# Meeting a MarR-Family Regulator: One Small Binder, Many Replacements

How does a small helical protein hold a surface that is greasy in the middle and charged around the edge? The site studied here poses that problem. Leucines, an isoleucine and a tryptophan offer an apolar surface that rewards snug, water-excluding side chains. Around them lie arginines, acids and exposed backbone, which reward well-placed charge and hydrogen bonds and punish a polar group left without a partner.

The target is a DNA-binding MarR-family transcriptional regulator from Deinococcus. The binder is a 69-residue miniprotein. All the structures are computer models, and every verdict on binding is a prediction drawn from a modelled interface, not a measurement.

Target sequence: MVDERVNAALHRAGHTDIRPAHQIVFRLLGGGGARLVDLAARGLMTKQSMGYLVDHLEGAGYVERVSDPLDGRAKILQLTPLGRAAEGVARAAITELQNDWAREMGQGDFDLLIQLLRRLNAQLQTGDSR

Starting binder sequence: SPLDYLLKHLDAARKKADPVNARIIAAGMSFVRNNKGEPPEEVVDRLAKMPFTKEAKKLIRPPIILFTN

Folding the sequences together gives this model.
């Protein structure tokens, strides 16, 4: 539903190598570069699973690894220009979907929905770490 | 309603799951359906504590792209 709408927007813009599982990487890196461990934590998945997604996007030209200028032993993952274009398309699609939902259910119910989804993610993540 | 969206999300996850995890997710859906009169935050907390497998948890996790920066 969400991933179908975002994926359709990406494909219309020519980003056909992107699958629904990859969308989180674009969302997380849209605000700037990050280390793999930080992406995995924010994406609520293992470092190994996130690495698999990142490796695909790097091979397709959307993500690159660069040395952290503050810590030369660390690698920072960041969007390439192609990756930033794809992130922009995905973000616009999400914004339109959220506006449609807020219009359909009312702003108060939409705000509650987002809070409930955040709560569920946090609770499931806590269980995962054990 | 917000819990109706949660049910739609769980149903989508159930349809992607293998038969064992599909039944586990369906039990979570029945719980939510049967508790719509309760405070929604409490329903979510209790849902999250149900004995899901690791695979079922991955499938039911909301798309966090909806609420990241």
């Amino acid at each position: 539903m969400v991933d179908e709408r975002v994926n359709a927007a990406l494909h219309r813009a020519g980003h056909t190598d992107i699958r629904p599982a990859h969308q989180i990487v674009f969302r997380l890196l849209g605000g700037g570069g990050a280390r793999l461990v930080d992406l995995a934590a924010r994406g609520l998945m293992t470092k190994q699973s996130m690495g698999y997604l990142v490796d695909h996007l790097e091979g397709a030209g959307y993500v690159e690894r660069v040395s952290d200028p503050l810590d030369g032993r660390a690698k920072i993952l960041q969007l390439t220009p192609l990756g930033r274009a794809a992130e922009g398309v995905a973000r616009a699609a999400i914004t339109e979907l959220q506006n449609d939902w807020a219009r359909e259910m009312g702003q108060g119910d939409f705000d509650l929905l987002i809070q409930l989804l955040r709560r569920l993610n946090a609770q499931l993540q806590t269980g995962d770490s054990r | 309603s917000p819990l109706d969206y949660l049910l739609k999300h769980l149903d989508a996850a159930r349809k992607k799951a293998d038969p064992v995890n599909a039944r586990i997710i369906a039990a979570g859906m029945s719980f939510v359906r049967n508790n719509k009169g309760e405070p929604p935050e409490e329903v979510v907390d209790r849902l999250a504590k149900m004995p899901f497998t690791k695979e079922a948890k991955k499938l039911i996790r909301p798309p966090i792209i909806l609420f990241t920066n």

In the starting model, binder helices 1, 3 and 4 face the target. Tyr5 lies against target Trp101, Leu113 and Leu117, binder Asp45 pairs with target Arg119, and the end of helix 4 runs past target Val2, Arg27 and Arg118. Each mutant below is compared with the running best, which at first is this starting design.

## 1. Pro2→Gly

What happens when the binder's Pro2, at the start of helix 1, becomes Gly? The mutant is predicted to bind far worse, so the starting design remains the running best. Pro2 covers target Asp109, Leu112 and Leu113. The model finds no trustworthy placement for the mutant, so no new contacts can be read. Plausibly, Gly fails because it has no side chain to cover those leucines.

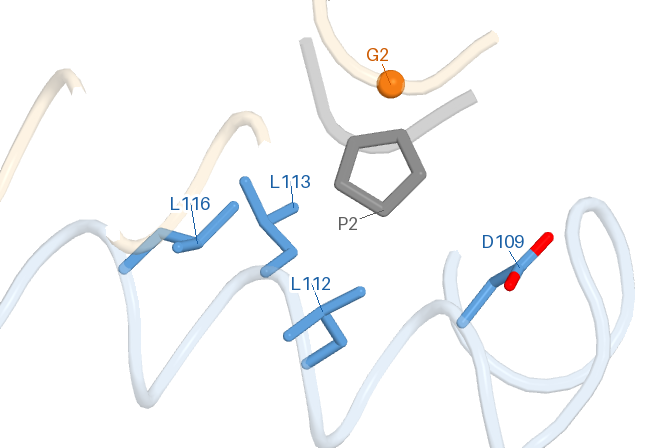
Pro2→Gly, with the old side chain gray, the new one orange and target Asp109, Leu112, Leu113 and Leu116 blue; the mutant is laid onto the earlier design's pose. These views use one predicted model apiece and draw its polar contacts as dashes; the discussion ignores those that don't recur across predictions.

## 2. Lys16→Glu + Glu41→Leu

Can the binder swap a base for an acid in helix 1 and an acid for a leucine in helix 3? The double mutant comes out level in the prediction and is not carried forward. Lys16 has no steady partner, while Glu16 sits near target Glu4, a like charge. Leu41 keeps Glu41's contacts with target Leu116 and Arg119 and adds Gln115, and neighboring Pro40 gains Leu112. The extra apolar contact may offset the unfavorable charge, but the pair was not separated.

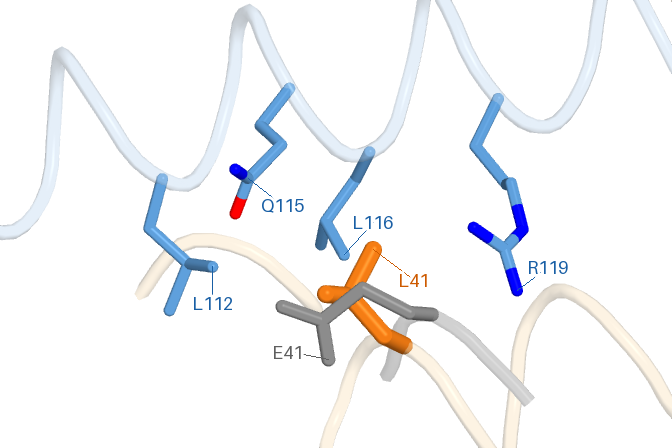
Glu41→Leu beside target Leu112, Gln115, Leu116 and Arg119.

## 3. Leu66→Phe

Would a larger, aromatic side chain serve better at Leu66, in helix 4? The mutant is predicted to bind worse, and the running best stands. Leu66 rests against target Val2 and Trp101. Phe66 keeps both and also reaches Gln98 and Ile114, yet its neighbors give ground: Pro63 loses Val2, Ile64 loses Gly43 and Ile65 loses Gln23. The bulkier ring may be gaining its contacts at their expense.

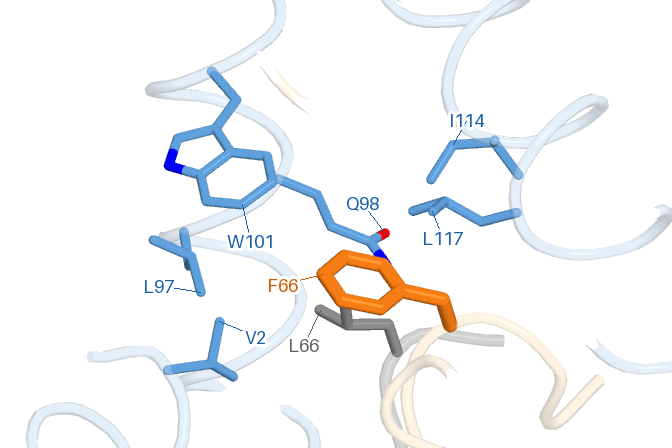
Leu66→Phe among target Val2, Leu97, Gln98, Trp101, Ile114 and Leu117.

## 4. Pro2→His + Tyr5→Val

How does helix 1 cope when Pro2 becomes His and Tyr5 becomes Val? The double mutant falls far behind in the prediction, leaving the running best unchanged. Pro2 covers target Asp109, Leu112 and Leu113, while Tyr5 lies against Trp101, Leu113 and Leu117. No reliable pose emerges for the mutant. Val is much smaller than Tyr, which may leave part of the apolar surface uncovered, but the result cannot be assigned to either replacement.

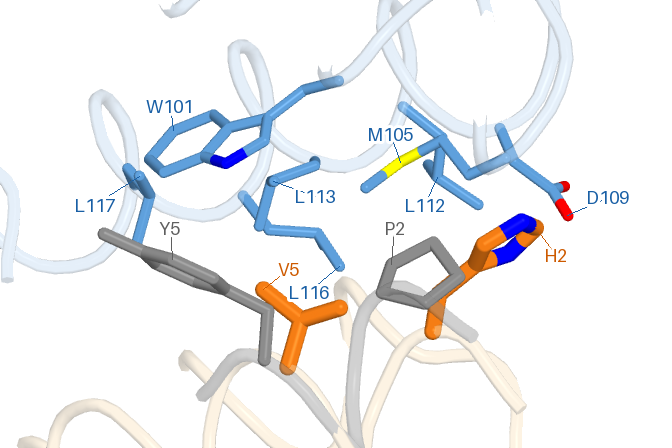
Pro2→His and Tyr5→Val near target Trp101, Met105, Asp109, Leu112, Leu113, Leu116 and Leu117, with the mutant laid onto the earlier design's pose.

## 5. Phe67→Lys

Can a positive charge replace the aromatic ring of Phe67, near the end of helix 4? By the model, this mutant is far less likely to bind, and it is set aside. Phe67 packs against target Leu117, Arg118 and Asn121, and its backbone hydrogen-bonds to Arg118. The mutant gets no dependable pose. A likely reason is that Lys brings a like charge toward Arg118 while giving up an apolar ring.

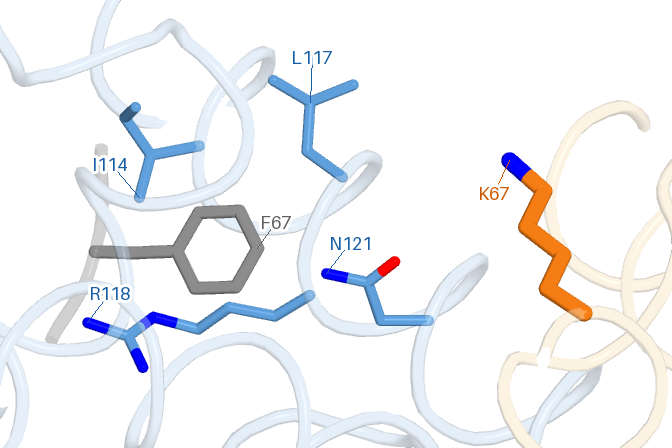
Phe67→Lys near target Ile114, Leu117, Arg118 and Asn121, with the mutant laid onto the earlier design's pose.

## 6. Leu66→Ala

What if Leu66 is trimmed to Ala instead of enlarged? The replacement is predicted to be harmless, about even with the running best, which is kept. Ala66 gives up target Val2 and Trp101 and touches Leu117. Nearby, Ile64 picks up Gln23, Arg27 and Ile94 but loses Gly43, while Pro62 loses Leu120 and Ile65 loses Gln23. The gains at Ile64 may make up for the smaller side chain.

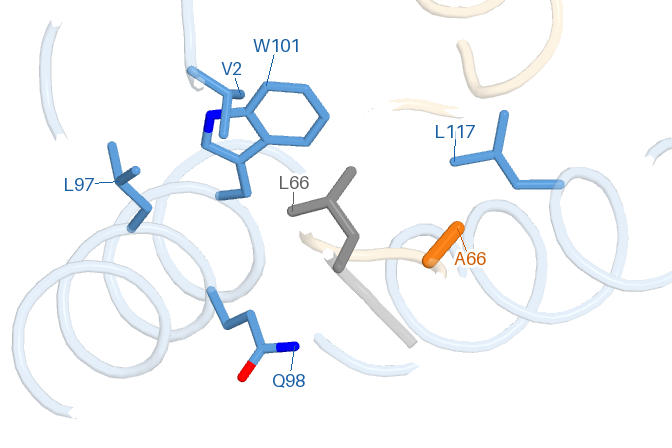
Leu66→Ala beside target Val2, Leu97, Gln98, Trp101 and Leu117.

## 7. Pro2→Leu + Ile60→Phe

Do two apolar replacements, Leu at position 2 and Phe at position 60, suit this surface? The double mutant is predicted to bind far worse, so nothing changes in the running best. Pro2 covers target Asp109, Leu112 and Leu113, and Ile60, in helix 4, meets Leu124. No pose of the mutant can be relied on. Both new residues are apolar, so lost greasiness is no explanation, and the contacts do not supply another or say which replacement matters.

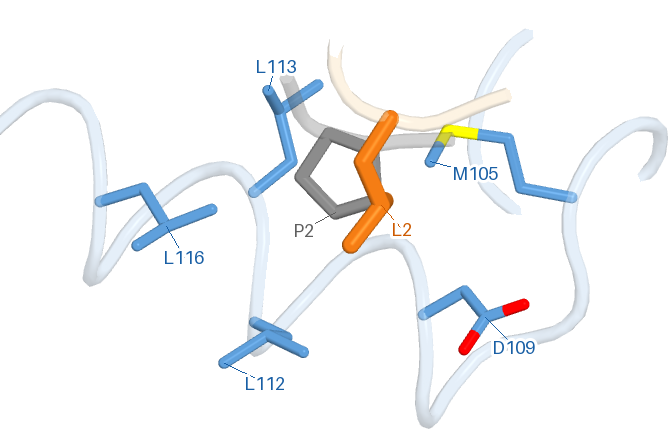
Pro2→Leu beside target Met105, Asp109, Leu112, Leu113 and Leu116.

## 8. Arg61→Asp + Thr68→Lys

What follows when helix 4 has Arg61 turned into Asp and Thr68 into Lys? The prediction puts this double mutant far behind, and the running best holds. Arg61 forms a salt bridge with target Asp128. Thr68 rests against target Arg27 and Leu28, with its backbone hydrogen-bonded to Arg27. The model offers no convincing pose for the mutant. Each replacement sets a like charge near its old partner, acid by acid and base by base, a plausible joint cause.

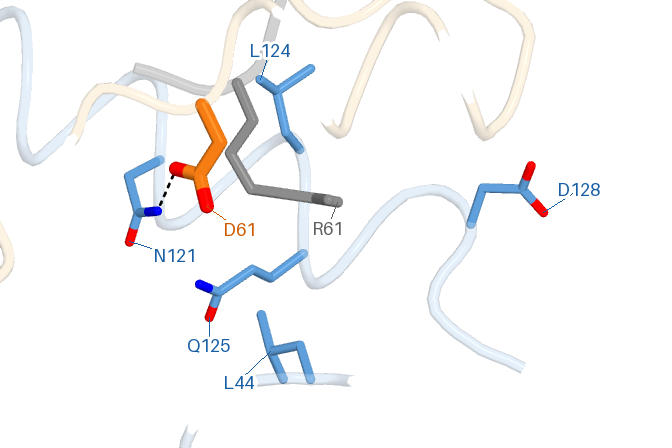
Arg61→Asp near target Leu44, Asn121, Leu124, Gln125 and Asp128.

## 9. Phe67→Leu + Asn69→Gln

Can the binder's tail work with Leu in place of Phe67 and Gln in place of Asn69? This double mutant comes out ahead in the prediction and becomes the running best. Phe67 had lain against target Leu117, Arg118 and Asn121; Leu67 instead meets Trp101 and Ile114, and its backbone hydrogen-bonds to Gln98. Asn69 only grazed target Arg27, whereas Gln69 rests on it and adds a backbone hydrogen bond.

Elsewhere, Arg61 gains hydrogen bonds to Asn121 and Gln125, and Ile64 gains Leu117. Ile60 loses Leu124, and Pro62 loses Leu117 and Leu120. Leu67 probably suits its new apolar neighbors, though the two replacements share the credit.

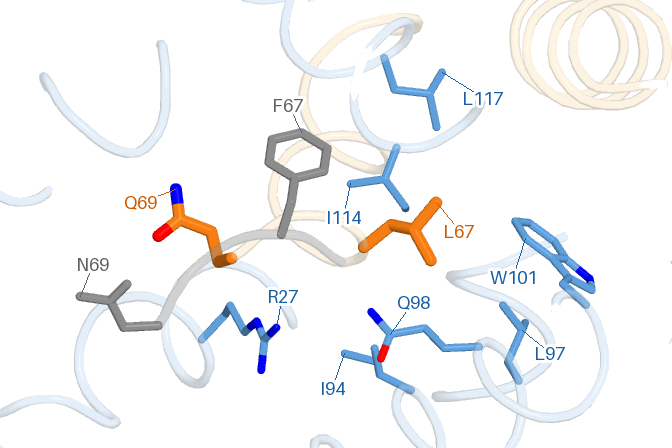
Phe67→Leu and Asn69→Gln near target Arg27, Ile94, Leu97, Gln98, Trp101, Ile114 and Leu117, with the old binder laid onto the new pose.

## 10. Tyr5→Ile + Thr68→Asn

In the new running best, can Tyr5 become Ile while Thr68 becomes Asn? The double mutant is predicted to bind far worse and is dropped. Tyr5 now touches target Trp101, Met105 and Leu113 and hydrogen-bonds to Glu104. Ile5 keeps the three packing contacts but loses the hydrogen bond. Thr68 had met Ile114 and Arg118, with a backbone hydrogen bond to Arg118; Asn68 merely brushes Arg27. Ile cannot satisfy Glu104, which may contribute, but the losses at position 68 are tangled with it.

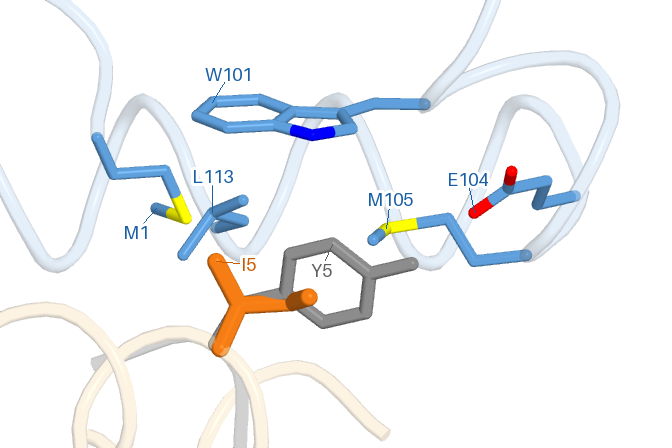
Tyr5→Ile near target Met1, Trp101, Glu104, Met105 and Leu113.

## 11. Lys49→Arg + Leu66→Glu

How does the interface respond to Arg at position 49, in helix 3, and Glu at position 66? By the model, the double mutant is far less likely to bind, and the running best stays put. Position 49 has no steady target contact before or after. Leu66 touches target Val2, Gln23, Ile24 and Arg27, with a backbone hydrogen bond to Arg27; Glu66 has only marginal contact with Arg27 and Ile94. Binder Lys16 also loses its salt bridge with target Asp3. A charged side chain probably fits poorly beside Val2 and Ile24, although Glu66 was not tested alone.

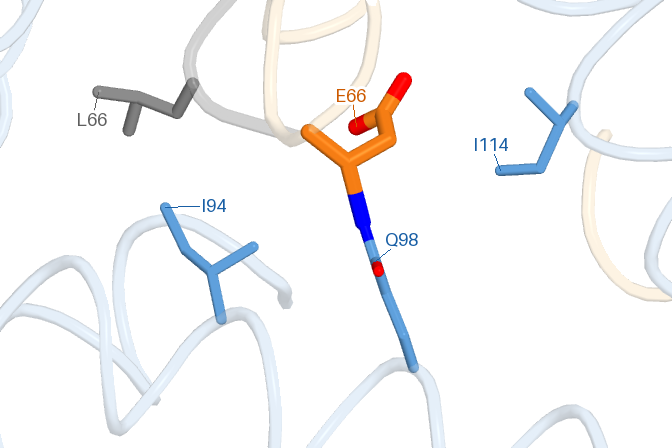
Leu66→Glu near target Ile94, Gln98 and Ile114, with the old binder laid onto the new pose.

## 12. Pro2→Ile + His9→Phe

What do Ile at position 2 and Phe at position 9 do for helix 1? Together they are predicted to be helpful, and the double mutant becomes the running best. Ile2 keeps all of Pro2's contacts: target Asp109, Leu112 and Leu113. His9 was only skimming Met1, while Phe9 lies against Val2, Trp101 and Leu117. Thr68 gains Leu117, and Glu41 loses Arg119. The new apolar ring at position 9 is a likely contributor, but no mutant isolates it from Ile2.

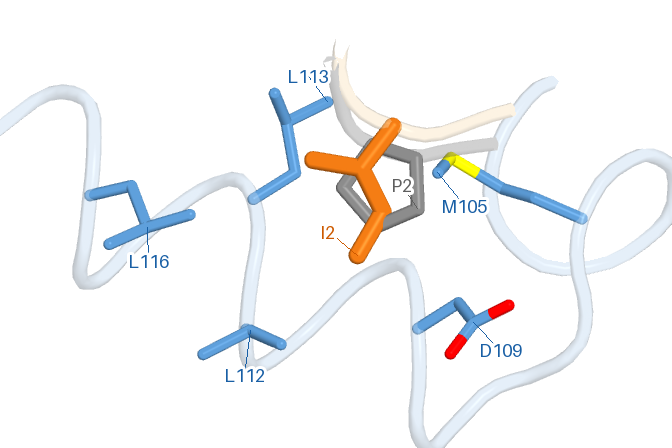
Pro2→Ile beside target Met105, Asp109, Leu112, Leu113 and Leu116.

## 13. Tyr5→Ala + Ile64→Met

Can the binder spare the ring of Tyr5 if Ile64 becomes Met at the same time? This double mutant trails far behind in the prediction and is not adopted. Tyr5 touches target Trp101, Met105 and Leu113 and hydrogen-bonds to Glu104; Ala5 keeps only Leu113. Ile64 exchanges Leu117 and Asn121 for Ile24 and Leu44 as Met64. Ala is probably too small to replace Tyr, though the share owed to Met64 is unknown.

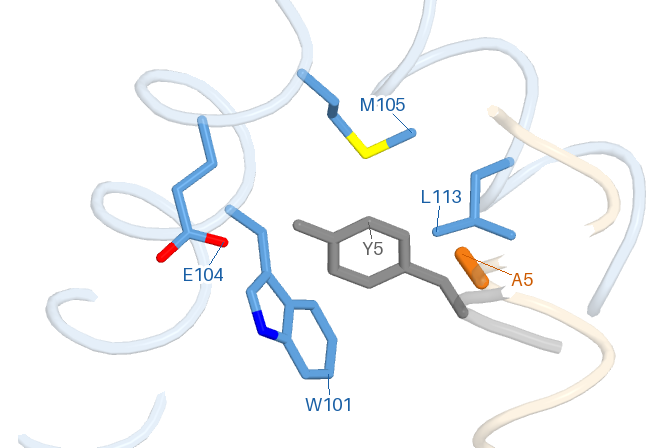
Tyr5→Ala near target Trp101, Glu104, Met105 and Leu113.

## 14. Lys54→Pro

Does it matter if Lys54, at the start of helix 4, becomes Pro? The replacement is predicted to be neutral, and the running best is retained. Lys54 has only fleeting contact with target Asp128, and Pro54 has no steady contact at all. Binder Ala12 gains target Met1. With so little resting on this side chain, little was probably there to lose.

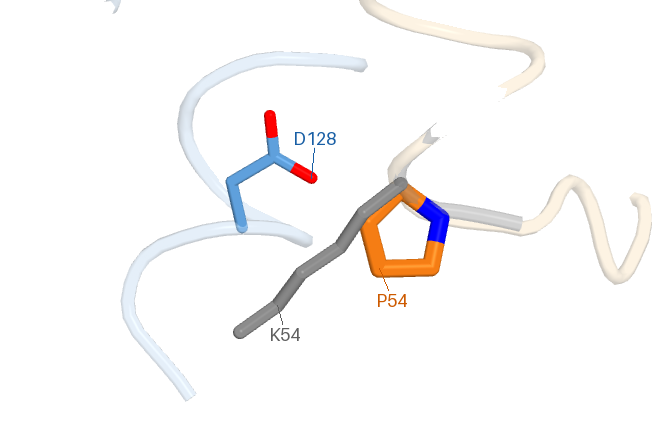
Lys54→Pro near target Asp128.

## 15. Gln69→Arg

Would a positive charge improve on Gln69, in the binder's final loop? The mutant is predicted to bind far worse, so Gln69 stays. Gln69 rests against target Arg27; Arg69 hardly meets Arg27 or Gln98. Ile60 and Pro62 gain contacts, but Tyr5 loses Trp101, Lys8 loses Met1 and Phe9 loses Val2. Repulsion between Arg69 and target Arg27 is a plausible cause.

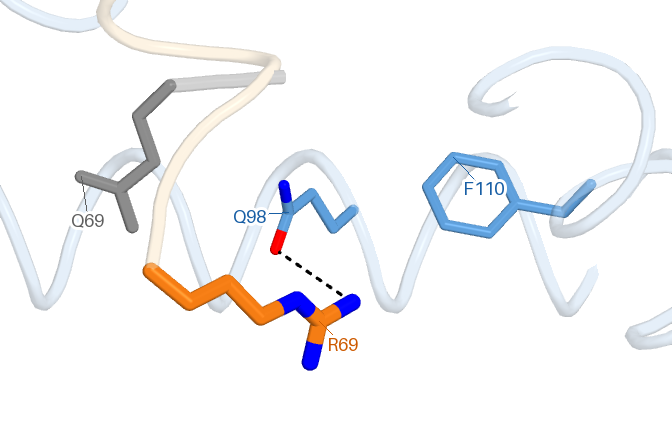
Gln69→Arg near target Gln98 and Phe110, with the old binder laid onto the new pose.

## 16. Pro62→Arg

What can Arg do at position 62, in helix 4, where Pro62 has no steady target contact? The mutant is predicted to bind better and becomes the running best. Arg62's side chain hydrogen-bonds to the backbone of target Gly43 and Leu44 and packs against Leu44. Ile60 gains Leu124, Arg61 gains packing on Asn121 and Ile64 gains Leu120, while Thr68 loses Leu117. A long, polar side chain probably helps by engaging exposed backbone that Pro could not.

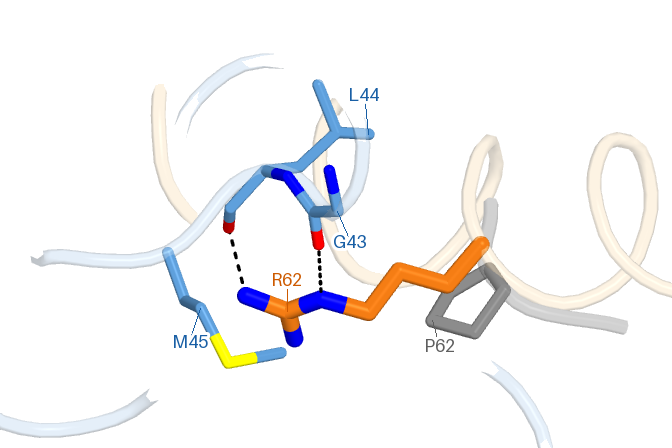
Pro62→Arg beside target Gly43, Leu44 and Met45.

## 17. Lys8→Glu + Arg62→Ser

Can Glu replace Lys8 in helix 1 while Ser replaces Arg62? The double mutant is far less likely to bind, by the model, and the running best is unchanged. Glu8 loses Lys8's contact with target Met1. Ser62 gives up Gly43 and Leu44 for a hydrogen bond and packing with Asp3. Ile64 also loses Leu120, and Leu67's backbone loses its hydrogen bond to Arg27. Ser is probably too short to do Arg62's job, though Glu8 may share the blame.

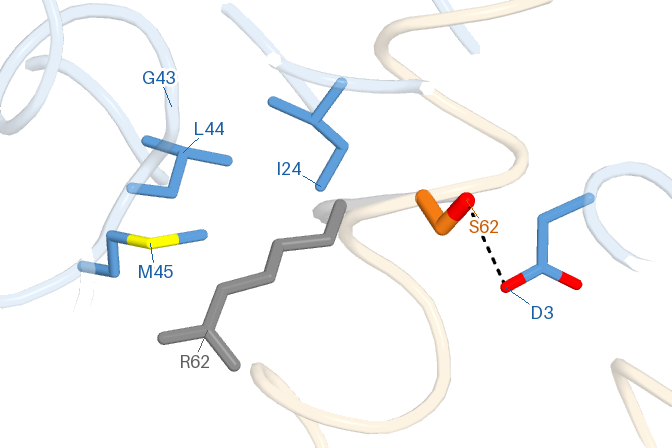
Arg62→Ser near target Asp3, Ile24, Gly43, Leu44 and Met45.

## 18. Tyr5→Arg + Leu66→Val

Can Arg stand in for Tyr5 while Leu66 is shortened to Val? The double mutant roughly ties with the running best in the prediction and is not carried forward. Arg5 keeps target Trp101 and Leu113, loses Met105 and exchanges the hydrogen bond to Glu104 for a salt bridge. Leu66 touches Val2, Asp3, Gln23, Arg27 and Ile94; Val66 touches only Ile24 but keeps the backbone hydrogen bond to Arg27. The new ion pair may balance the reduced packing.

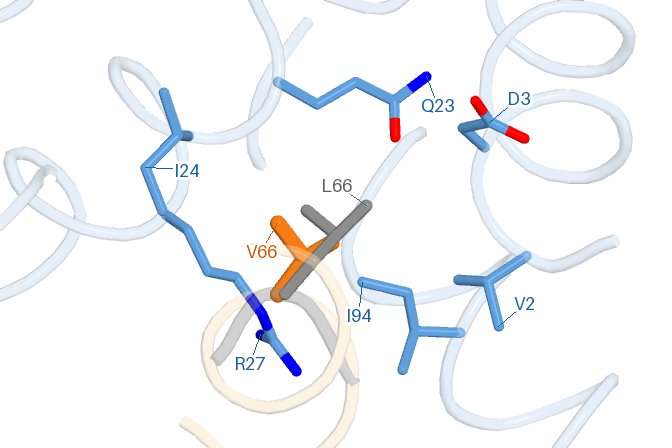
Leu66→Val near target Val2, Asp3, Gln23, Ile24, Arg27 and Ile94.

## The overall best

The overall best is the mutant from trial 16, predicted to bind far better than the starting design. It carries Pro2→Ile, His9→Phe, Pro62→Arg, Phe67→Leu and Asn69→Gln.

Final binder sequence: SILDYLLKFLDAARKKADPVNARIIAAGMSFVRNNKGEPPEEVVDRLAKMPFTKEAKKLIRRPIILLTQ

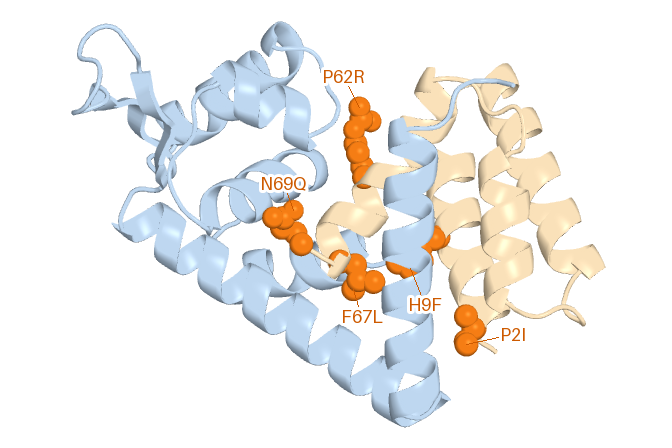
The whole final complex, with the target pale blue, the binder pale orange and the side chains that differ from the start shown as orange spheres.

## What does this target want from a binder?

The predictions favor an apolar core made by both ends of the binder. In helix 1, position 2 favors Ile over target Leu112 and Leu113; Gly alone fares badly, while His and Leu failed only in company. Phe9 appears to suit Val2, Trp101 and Leu117, though it arrived with Ile2. Position 5 seems to need packing against Trp101 and Leu113 plus a polar or positive group for Glu104: Tyr serves, Arg held level in a pair, and Val, Ile and Ala all sank in pairs.

In helix 4, position 66 favors a modest aliphatic side chain. Ala is tolerated alone and Val in a pair, Phe is worse, and Glu fell far behind alongside another replacement. Leu is favored at position 67, with its partner's help unseparated, and Lys is strongly disfavored.

Around that core, match the polar partners. Arg62 suits the exposed backbone of Gly43 and Leu44. Neutral Gln69 suits Arg27, where Arg does not. Keeping Arg61 and Thr68 looks prudent, though their replacements were only tested in pairs. Asp45 pairs with Arg119 in the final model, but was never varied. Above all, the predictions advise against placing like charges together, leaving Glu104 without a partner, or trading a snug apolar side chain for a charged one.